The target was proteasome assembly chaperone 1 from a fly of the group Schizophora, or possibly one domain of it. The binding site was a surface of helices and loops, with a largely nonpolar middle and charged side chains around the edge.

Target sequence: MGCPMGFGEINIPSSRAFWDDCDEDECPKVEAKKLQLEFESCPEQAEWKNKCKRMLVFEGPSISSFAEATLLLNGSQKIAAIPSKKSSLHYVPTTKLLIAIVDEDLTPSGEICQLLLELCKAEEVITVTIKAKVEYKTENVAAVRDAITFIRSIDGVLNHIEALEAPNFIAGVAAGISSWRCNEGLKTQSYVVYTDNLALDPLAAKPVLALLKDLNIDYSSSYKPKKRDDSHLYM

Starting design, a 76-residue minibinder: SKEAAWRMQDYRNNFNAIIKIIKKNAPLRLSNAQIDATGEQVFDEVVGASPPDEPVADVIRRISRILLARLKAKSQ

Structure prediction before any mutation:
Amino acid sequence: MGCPMGFGEINIPSSRAFWDDCDEDECPKVEAKKLQLEFESCPEQAEWKNKCKRMLVFEGPSISSFAEATLLLNGSQKIAAIPSKKSSLHYVPTTKLLIAIVDEDLTPSGEICQLLLELCKAEEVITVTIKAKVEYKTENVAAVRDAITFIRSIDGVLNHIEALEAPNFIAGVAAGISSWRCNEGLKTQSYVVYTDNLALDPLAAKPVLALLKDLNIDYSSSYKPKKRDDSHLYM
Amino acid sequence: SKEAAWRMQDYRNNFNAIIKIIKKNAPLRLSNAQIDATGEQVFDEVVGASPPDEPVADVIRRISRILLARLKAKSQ
Repeated sequence: MGCPMGFGEINIPSSRAFWDDCDEDECPKVEAKKLQLEFESCPEQAEWKNKCKRMLVFEGPSISSFAEATLLLNGSQKIAAIPSKKSSLHYVPTTKLLIAIVDEDLTPSGEICQLLLELCKAEEVITVTIKAKVEYKTENVAAVRDAITFIRSIDGVLNHIEALEAPNFIAGVAAGISSWRCNEGLKTQSYVVYTDNLALDPLAAKPVLALLKDLNIDYSSSYKPKKRDDSHLYM
Repeated sequence: SKEAAWRMQDYRNNFNAIIKIIKKNAPLRLSNAQIDATGEQVFDEVVGASPPDEPVADVIRRISRILLARLKAKSQ
């Protein structure tokens, strides 16, 4: 059973060993996409590099519209972008908060994780990952059936948010940040938001806004989704 | 080689998160050392057999599936 042949007799065919031996020599290297940060101003003079106290990473599909409406208020400044991924980095000087908006799952996530952790040695790091509710695996479907949006946590500090249970998992930037910080003896609060509406309209966003309030993260009380090409068809 | 190092780091980061979830939330009657030992075996087997161009997410899903199956079998 210890070989990659799967189920069946344990005997491993010797001929398959040759294919394992040639993967580095014959196959072209899988080249990770080069992630490029485009800074809005001179980073050498940026006070955020040495003064950031908290980092918030929002990761999910179509998250930038929600972030623009709620998190990126007066006093926040966009400091960098990854244009190919609709992702950006923002700083709030008054609360010394670095906000990373990751609009889709990035591969390789290790590069973005290293870049974020090198930019700021935050004392507190929080990740929020948005997932479709159908991705949540549970034997107790009735407990979550009627909720439009609910939240689970890994190493969270809020007693009312239940822990994320197996076989559910996180990947991407949240997983990378948690793993890197854990290797340094540091904790990362990771929250996973499961929702029927990935656009996070005001009704679907209510538990996320409550989470932000409970974590003492300022947000706008007036939320409007970013305009869509066909938005006039839904009203 | 640099790209291979980043790919291995992606595998490790995501694997560590899976292990963390299992240790905290799975109702297994196994010690953390038993979970770690089984996890390393599954990691080596799956990553060692993975094509170099296979998406990281698919490798991680396969690790998670195999790991949970083996841990359940060990916990009886």

All structures here were computed, and every effect on binding came from a calculation rather than a measurement.

The binder's first helix made most of the starting contacts. Its Asp10 hydrogen bonded to target Ser109 and Gly110, its Ala17 and Ile21 met nonpolar residues, and its Lys20 and Lys24 formed salt bridges with target Asp155. From the third helix, binder Ile60 rested on target Phe169, and binder Leu68 on target Ala166 and Pro167. Each round was built on and compared with the working design, meaning the best one up to that point.

Round 1 tried A17D, and the modelled interface deteriorated. Binder Ala17 had sat against target Ile170 and Ala175, whereas the aspartate variant could not be placed reliably on the target. A likely reason was the cost of stripping water from a carboxylate to put it against nonpolar side chains.

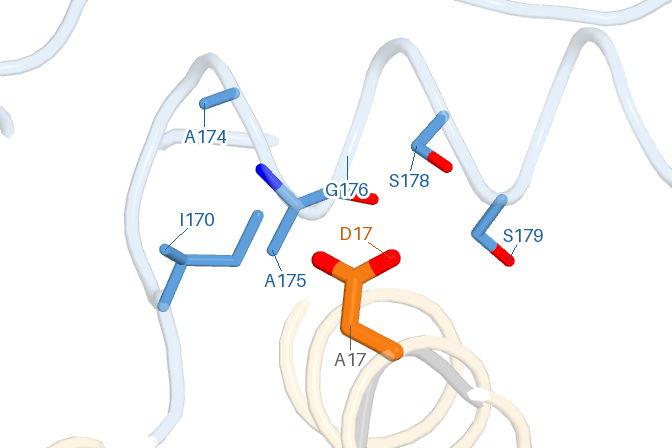
A17D overlaid on the earlier pose, with the old side chain in gray, the new one in orange, and target residues including Ile170 and Ala175 in blue. Here and below, any dashes link polar atoms that lie close in one sampled model; some don't hold up in repeat predictions, and the text doesn't count them.

Round 2 combined N14H, A17V and I21W, which came out behind in the prediction. Binder Asn14 had touched target Ala171 and hydrogen bonded to the backbone of Gly172, while binder Ile21 had lain against target Ile154 and Phe169. No dependable arrangement emerged for the variant. All three mutations enlarged side chains on the contact face of the first helix, so crowding was plausible, but none could be blamed individually.

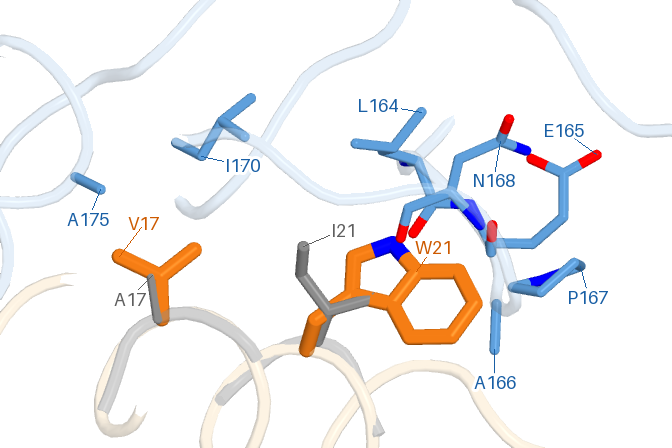
I21W and A17V on the earlier pose, with target Leu164 through Asn168, Ile170 and Ala175.

In round 3, N25Y was predicted to destabilize the complex. Binder Asn25, near the end of the first helix, had hydrogen bonded to the backbone of target Leu164 and leaned on Leu164 and Glu165. With tyrosine, the binder's placement became uncertain. The long aromatic side chain probably could not reproduce that close approach to the target's main chain.

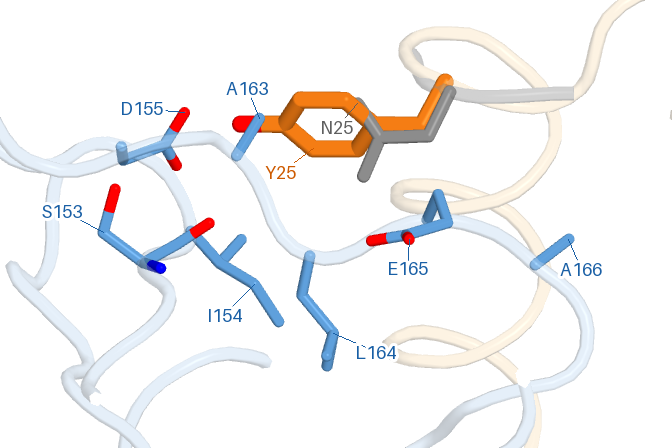
N25Y on the earlier pose, near target Ile154, Leu164 and Glu165.

A49W, in round 4, was computed to be unfavorable. Binder Ala49 belonged to the second helix and had no consistent contact with the target, and the variant gave no trustworthy complex. The contacts did not explain this result.

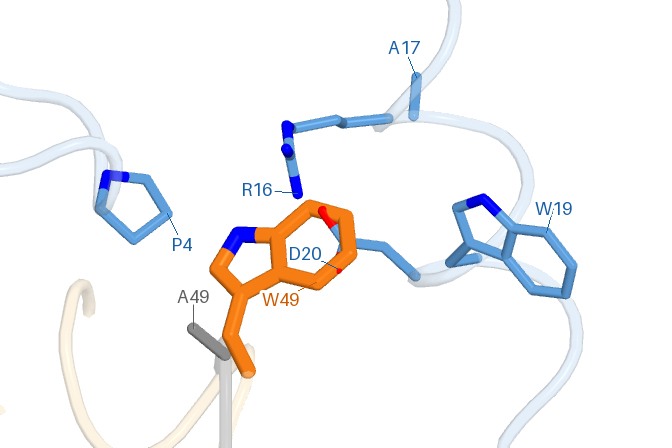
A49W on the earlier pose, with target Arg16, Trp19 and Asp20.

Round 5 brought E3D, Q9A and R61M together, and the modelled interface deteriorated. On the first helix, binder Glu3 had only grazed target Ala32, while binder Gln9 had rested on target Trp180. Binder Arg61, on the third helix, had just reached target Phe169. The variant's position was too uncertain to read new contacts. Shortening Gln9 may have cost some packing, though its effect could not be separated from the others.

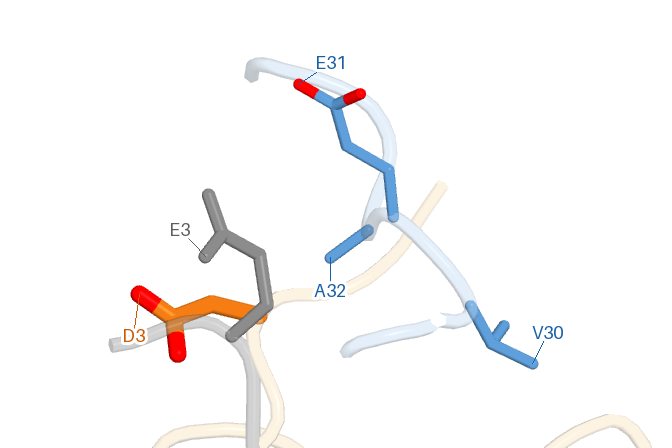
E3D on the earlier pose, beside target Val30, Glu31 and Ala32.

D10T, N14M and P52D made up round 6 and came out behind in the prediction. Binder Asp10 had hydrogen bonded to the backbone of target Ser109 and Gly110 and to the Ser109 side chain. Threonine is uncharged and may have been a poor substitute, while methionine lacks the amide of binder Asn14. Binder Pro52 lay in a loop with no regular target contact. With no reliable model of the variant, the cause stayed unresolved.

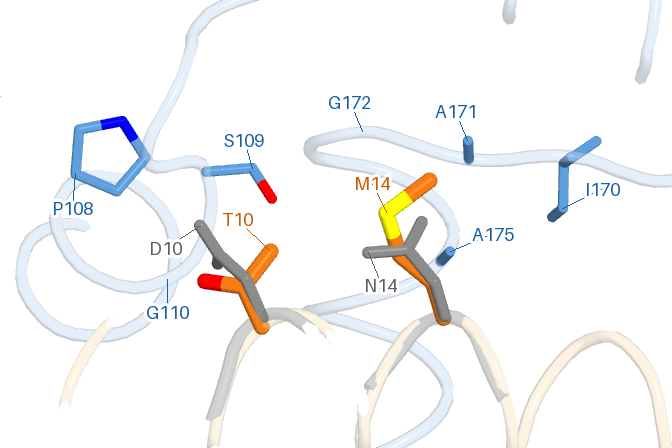
D10T and N14M on the earlier pose, with target Ser109, Gly110, Ala171 and Gly172.

Round 7 tested Q9L, which left the modelled interface essentially unchanged. Binder Gln9 had contacted target Trp180, whereas leucine contacted target Gly110, and binder Arg61 settled onto target Phe169. This looked like an even trade, and the mutation was not kept.

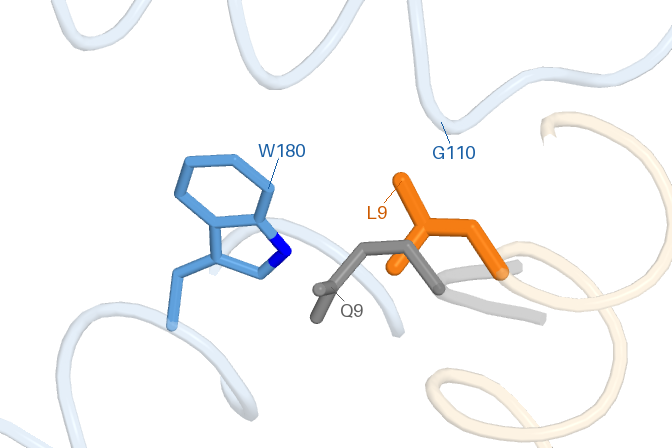
Q9L with target Gly110 and Trp180.

N25M followed in round 8 and was computed to be unfavorable. The variant had no well-defined position on the target. Methionine is more flexible than tyrosine, but it cannot replace the hydrogen bond from binder Asn25 to the target Leu164 backbone. Together, the two results suggested that this spot suited a short polar side chain.

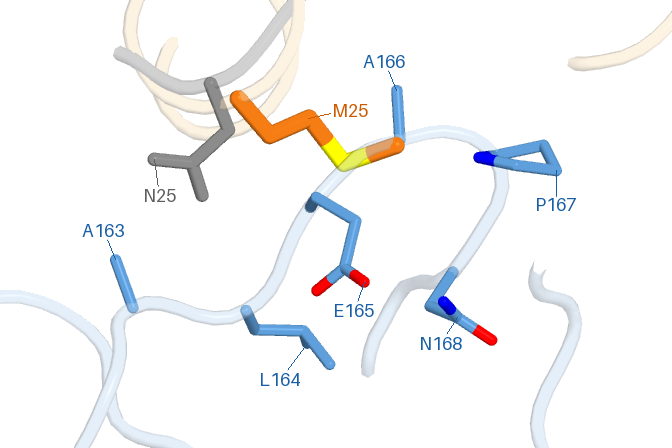
N25M on the earlier pose, alongside target Ala163 through Asn168.

Round 9 joined N14W, A17Q and K20T, a set predicted to destabilize the complex. Binder Lys20 had lain along target Ile154, paired with Asp155 and hydrogen bonded to Ser178. Threonine offered neither its reach nor its charge, while the other mutations put a large ring and a polar amide at the mostly nonpolar center. Any of these could have contributed, and the new contacts could not be established.

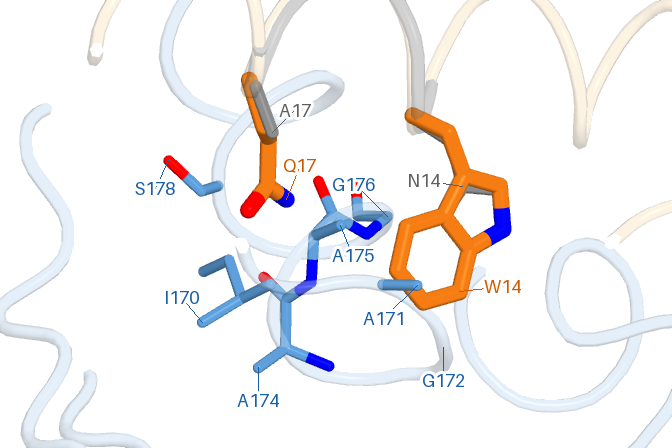
N14W and A17Q on the earlier pose, with target Ile170, Ala171, Gly172 and Ala175.

With D10H alone in round 10, the modelled interface deteriorated, and the binder had no convincing placement. Binder Asp10 had faced the beginning of a target helix at Ser109 and Gly110. Exposed backbone NH groups at such a site are natural partners for a carboxylate, and a bulkier, mostly neutral histidine probably matched them less well.

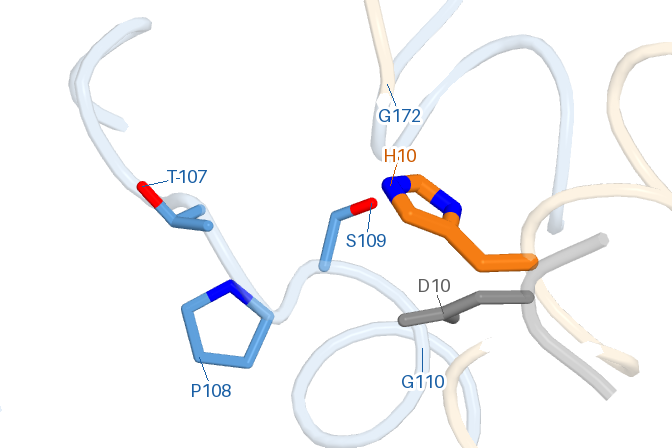
D10H with target Pro108, Ser109 and Gly110.

Round 11 tried Q9W, D10V and K20L, and the variant came out behind in the prediction. It could not be positioned with any certainty. The mutations removed both the carboxylate facing target Ser109 and a positive charge paired with target Asp155, while adding bulk near target Trp180. Losing those polar partners was a reasonable explanation, though no single mutation was isolated. The starting sequence remained the working design.

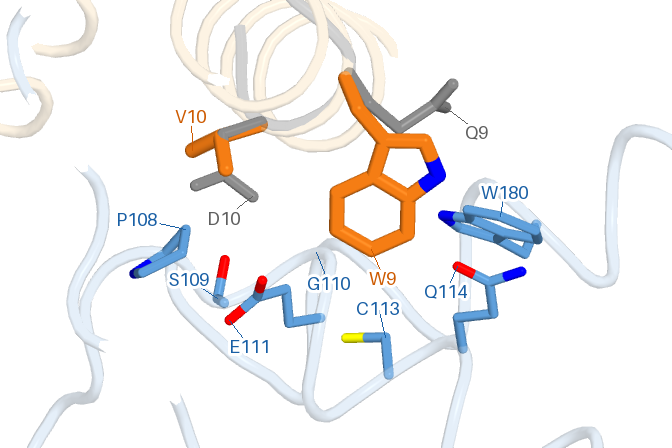
Q9W and D10V on the earlier pose, with target Ser109, Gly110, Gln114 and Trp180.

Round 12 tried A17I, and the modelled interface improved greatly. Binder Ile17 kept alanine's contacts with target Ile170 and Ala175 and extended to Ser178 and Ser179. The binder shifted, its Asn13 gaining a hydrogen bond to target Ser179 and its Arg61 meeting target Phe169. In exchange, binder Trp6 left target Gln114, and binder Asn14 and Lys20 lost their hydrogen bonds to target Gly172 and Ser178, respectively.

Isoleucine probably filled space that alanine had left open, without the polarity of aspartate or glutamine. The similar valine had appeared only alongside two other mutations, so round 2 did not contradict that reading. A17I entered the working design.

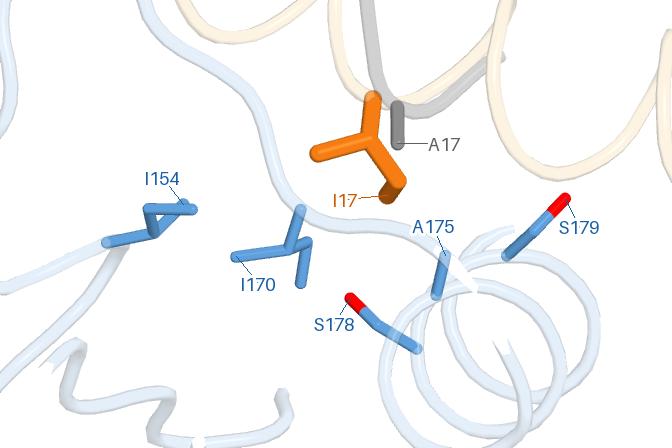
A17I with target Ile170, Ala175, Ser178 and Ser179.

In round 13, I21D was computed to be strongly unfavorable. In the working design, binder Ile21 sat one helical turn from Ile17, against target Ile154, Leu164, Glu165 and Ala166. The aspartate variant yielded no credible complex. It presumably gave up nonpolar packing while also bringing a negative charge close to target Glu165.

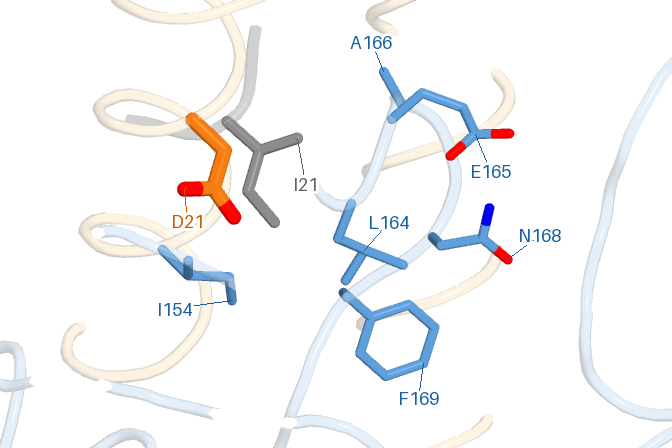
I21D on the earlier pose, with target Ile154, Leu164, Glu165 and Ala166.

D10L, in round 14, came out far behind in the prediction. Binder Asp10 had retained its hydrogen bonds to target Ser109 and Gly110, which a leucine side chain cannot make, and the variant's placement was unresolved. As with histidine, the result pointed to a need for a compact hydrogen bond acceptor here, even with Ile17 present.

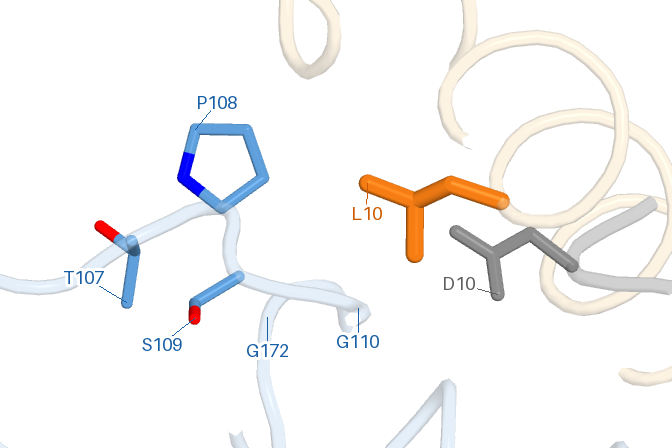
D10L beside target Thr107 through Gly110.

Round 15 introduced N25T, which was predicted to stabilize the complex. Binder Asn25 had hydrogen bonded to the backbone of target Leu164. After a shift in the binder's position, threonine bonded instead to the backbone of target Ala166 and rested against Glu165. Unlike tyrosine and methionine, which were tested before A17I, it offered a polar group on a short side chain, and that probably suited this target loop. N25T was carried forward with A17I.

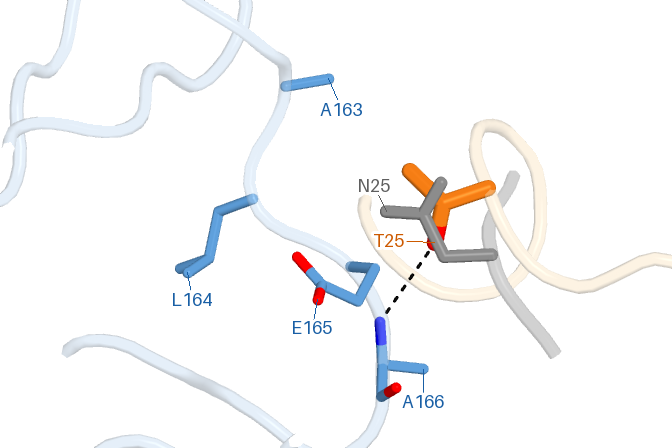
N25T with target Ala163 through Ala166.

A57E was the mutation in round 16, and it came out ahead in the prediction. Binder Ala57, on the third helix, had only brushed target Phe169. Glutamate lay against both Phe169 and Ala171, and the binder moved again. Its carboxylate also came near target Glu135, a potentially repulsive pairing, so the added packing or the altered position apparently outweighed that cost. A57E joined the working design.

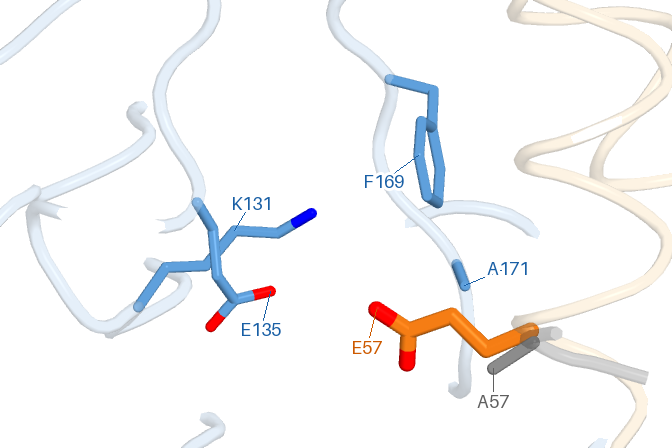
A57E with target Lys131, Glu135, Phe169 and Ala171.

Round 17 tested K2R, which came out about level in the prediction. Binder Lys2, at the start of the first helix, had no persistent target contact, whereas arginine touched target Lys34 and formed a salt bridge with Glu111. Salt bridges at an exposed edge often add little because water competes for both partners, which may have applied here. The working design stayed as it was.

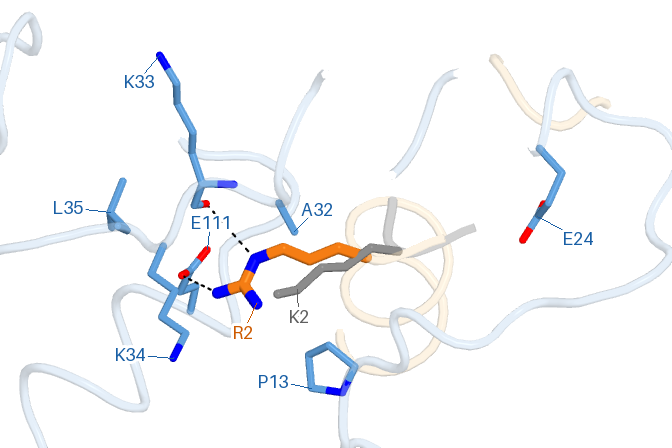
K2R with target Lys33, Lys34 and Glu111.

Round 18 combined K2R, N14G and L68F, and the set was computed to be favorable. Binder Arg2 again met target Lys34 and Glu111, adding a hydrogen bond to the Lys33 backbone. Binder Asn14 had rested on target Ala171, whereas glycine only skimmed Ile170 and Ala175. On the third helix, binder Phe68 covered target Ala166 and Pro167, as leucine had.

The binder also shifted. Its Ile60 reached target Ala171, its Arg61 paired with target Glu135, and its Ser64 met target Phe169. Meanwhile, binder Asp10 lost contact with target Pro108 and its bond to the Ser109 side chain, and binder Val56 left target Thr107. Glycine usually costs helix stability, but here it may have made room for the third helix to settle, or the phenylalanine ring may have fitted the loop better. K2R alone had made little difference, and neither of the others was tested singly, so the gain belonged to the set. All three were kept.

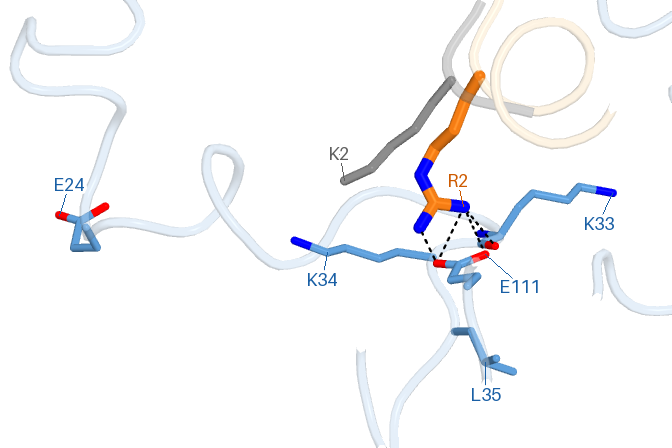
K2R with target Lys33, Lys34, Leu35 and Glu111.

The best design overall came from round 18 and carried K2R, N14G, A17I, N25T, A57E and L68F. It came out far ahead of the start in the prediction, with a confidently modelled interface.

Final sequence: SREAAWRMQDYRNGFNIIIKIIKKTAPLRLSNAQIDATGEQVFDEVVGASPPDEPVEDVIRRISRILFARLKAKSQ

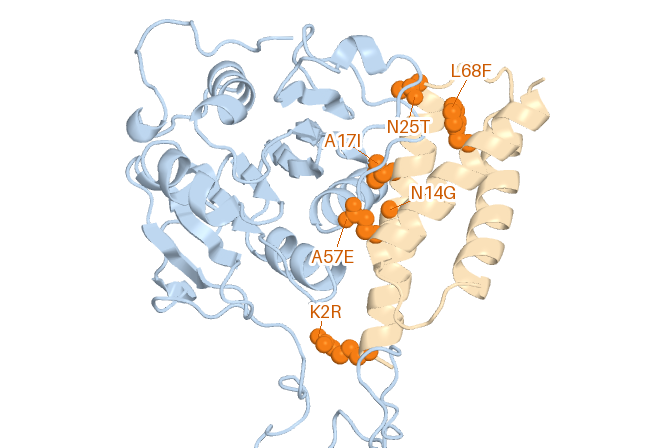
The whole final complex, with the target in pale blue, the binder in pale orange, and side chains that differ from the start as orange spheres.

For this target, the predictions favored a first helix with a nonpolar center and polar anchors on either side. Binder Ile17, against target Ile170 and Ala175, gave the clearest gain, and binder Ile21 continued that surface toward target Ile154 and Leu164. On one side, binder Asp10 supplied a carboxylate to the backbone of target Ser109 and Gly110. On the other, the short, polar binder Thr25 bonded to the target Ala166 backbone. Binder Lys20 and Lys24 paired with target Asp155, binder Asn13 and Asn16 bonded to target Ser179, and binder Trp6 covered the area around target Gly110, although none of these was tested alone.

On the third helix, the predictions favored covering target Phe169, which binder Glu57, Ile60, Arg61 and Ser64 all contacted in the final model. Complementary charges bordered that patch, with binder Glu57 paired to target Lys131 and binder Arg61 to target Glu135. Glycine at binder position 14 and phenylalanine at 68 had support only together with Arg2.

The predictions argued against aspartate at binder positions 17 or 21, against replacing Asp10, against long side chains such as tyrosine or methionine at 25, and, for unclear reasons, against tryptophan at 49. Larger residues at 14 appeared only in unfavorable combinations, which made them a weaker warning.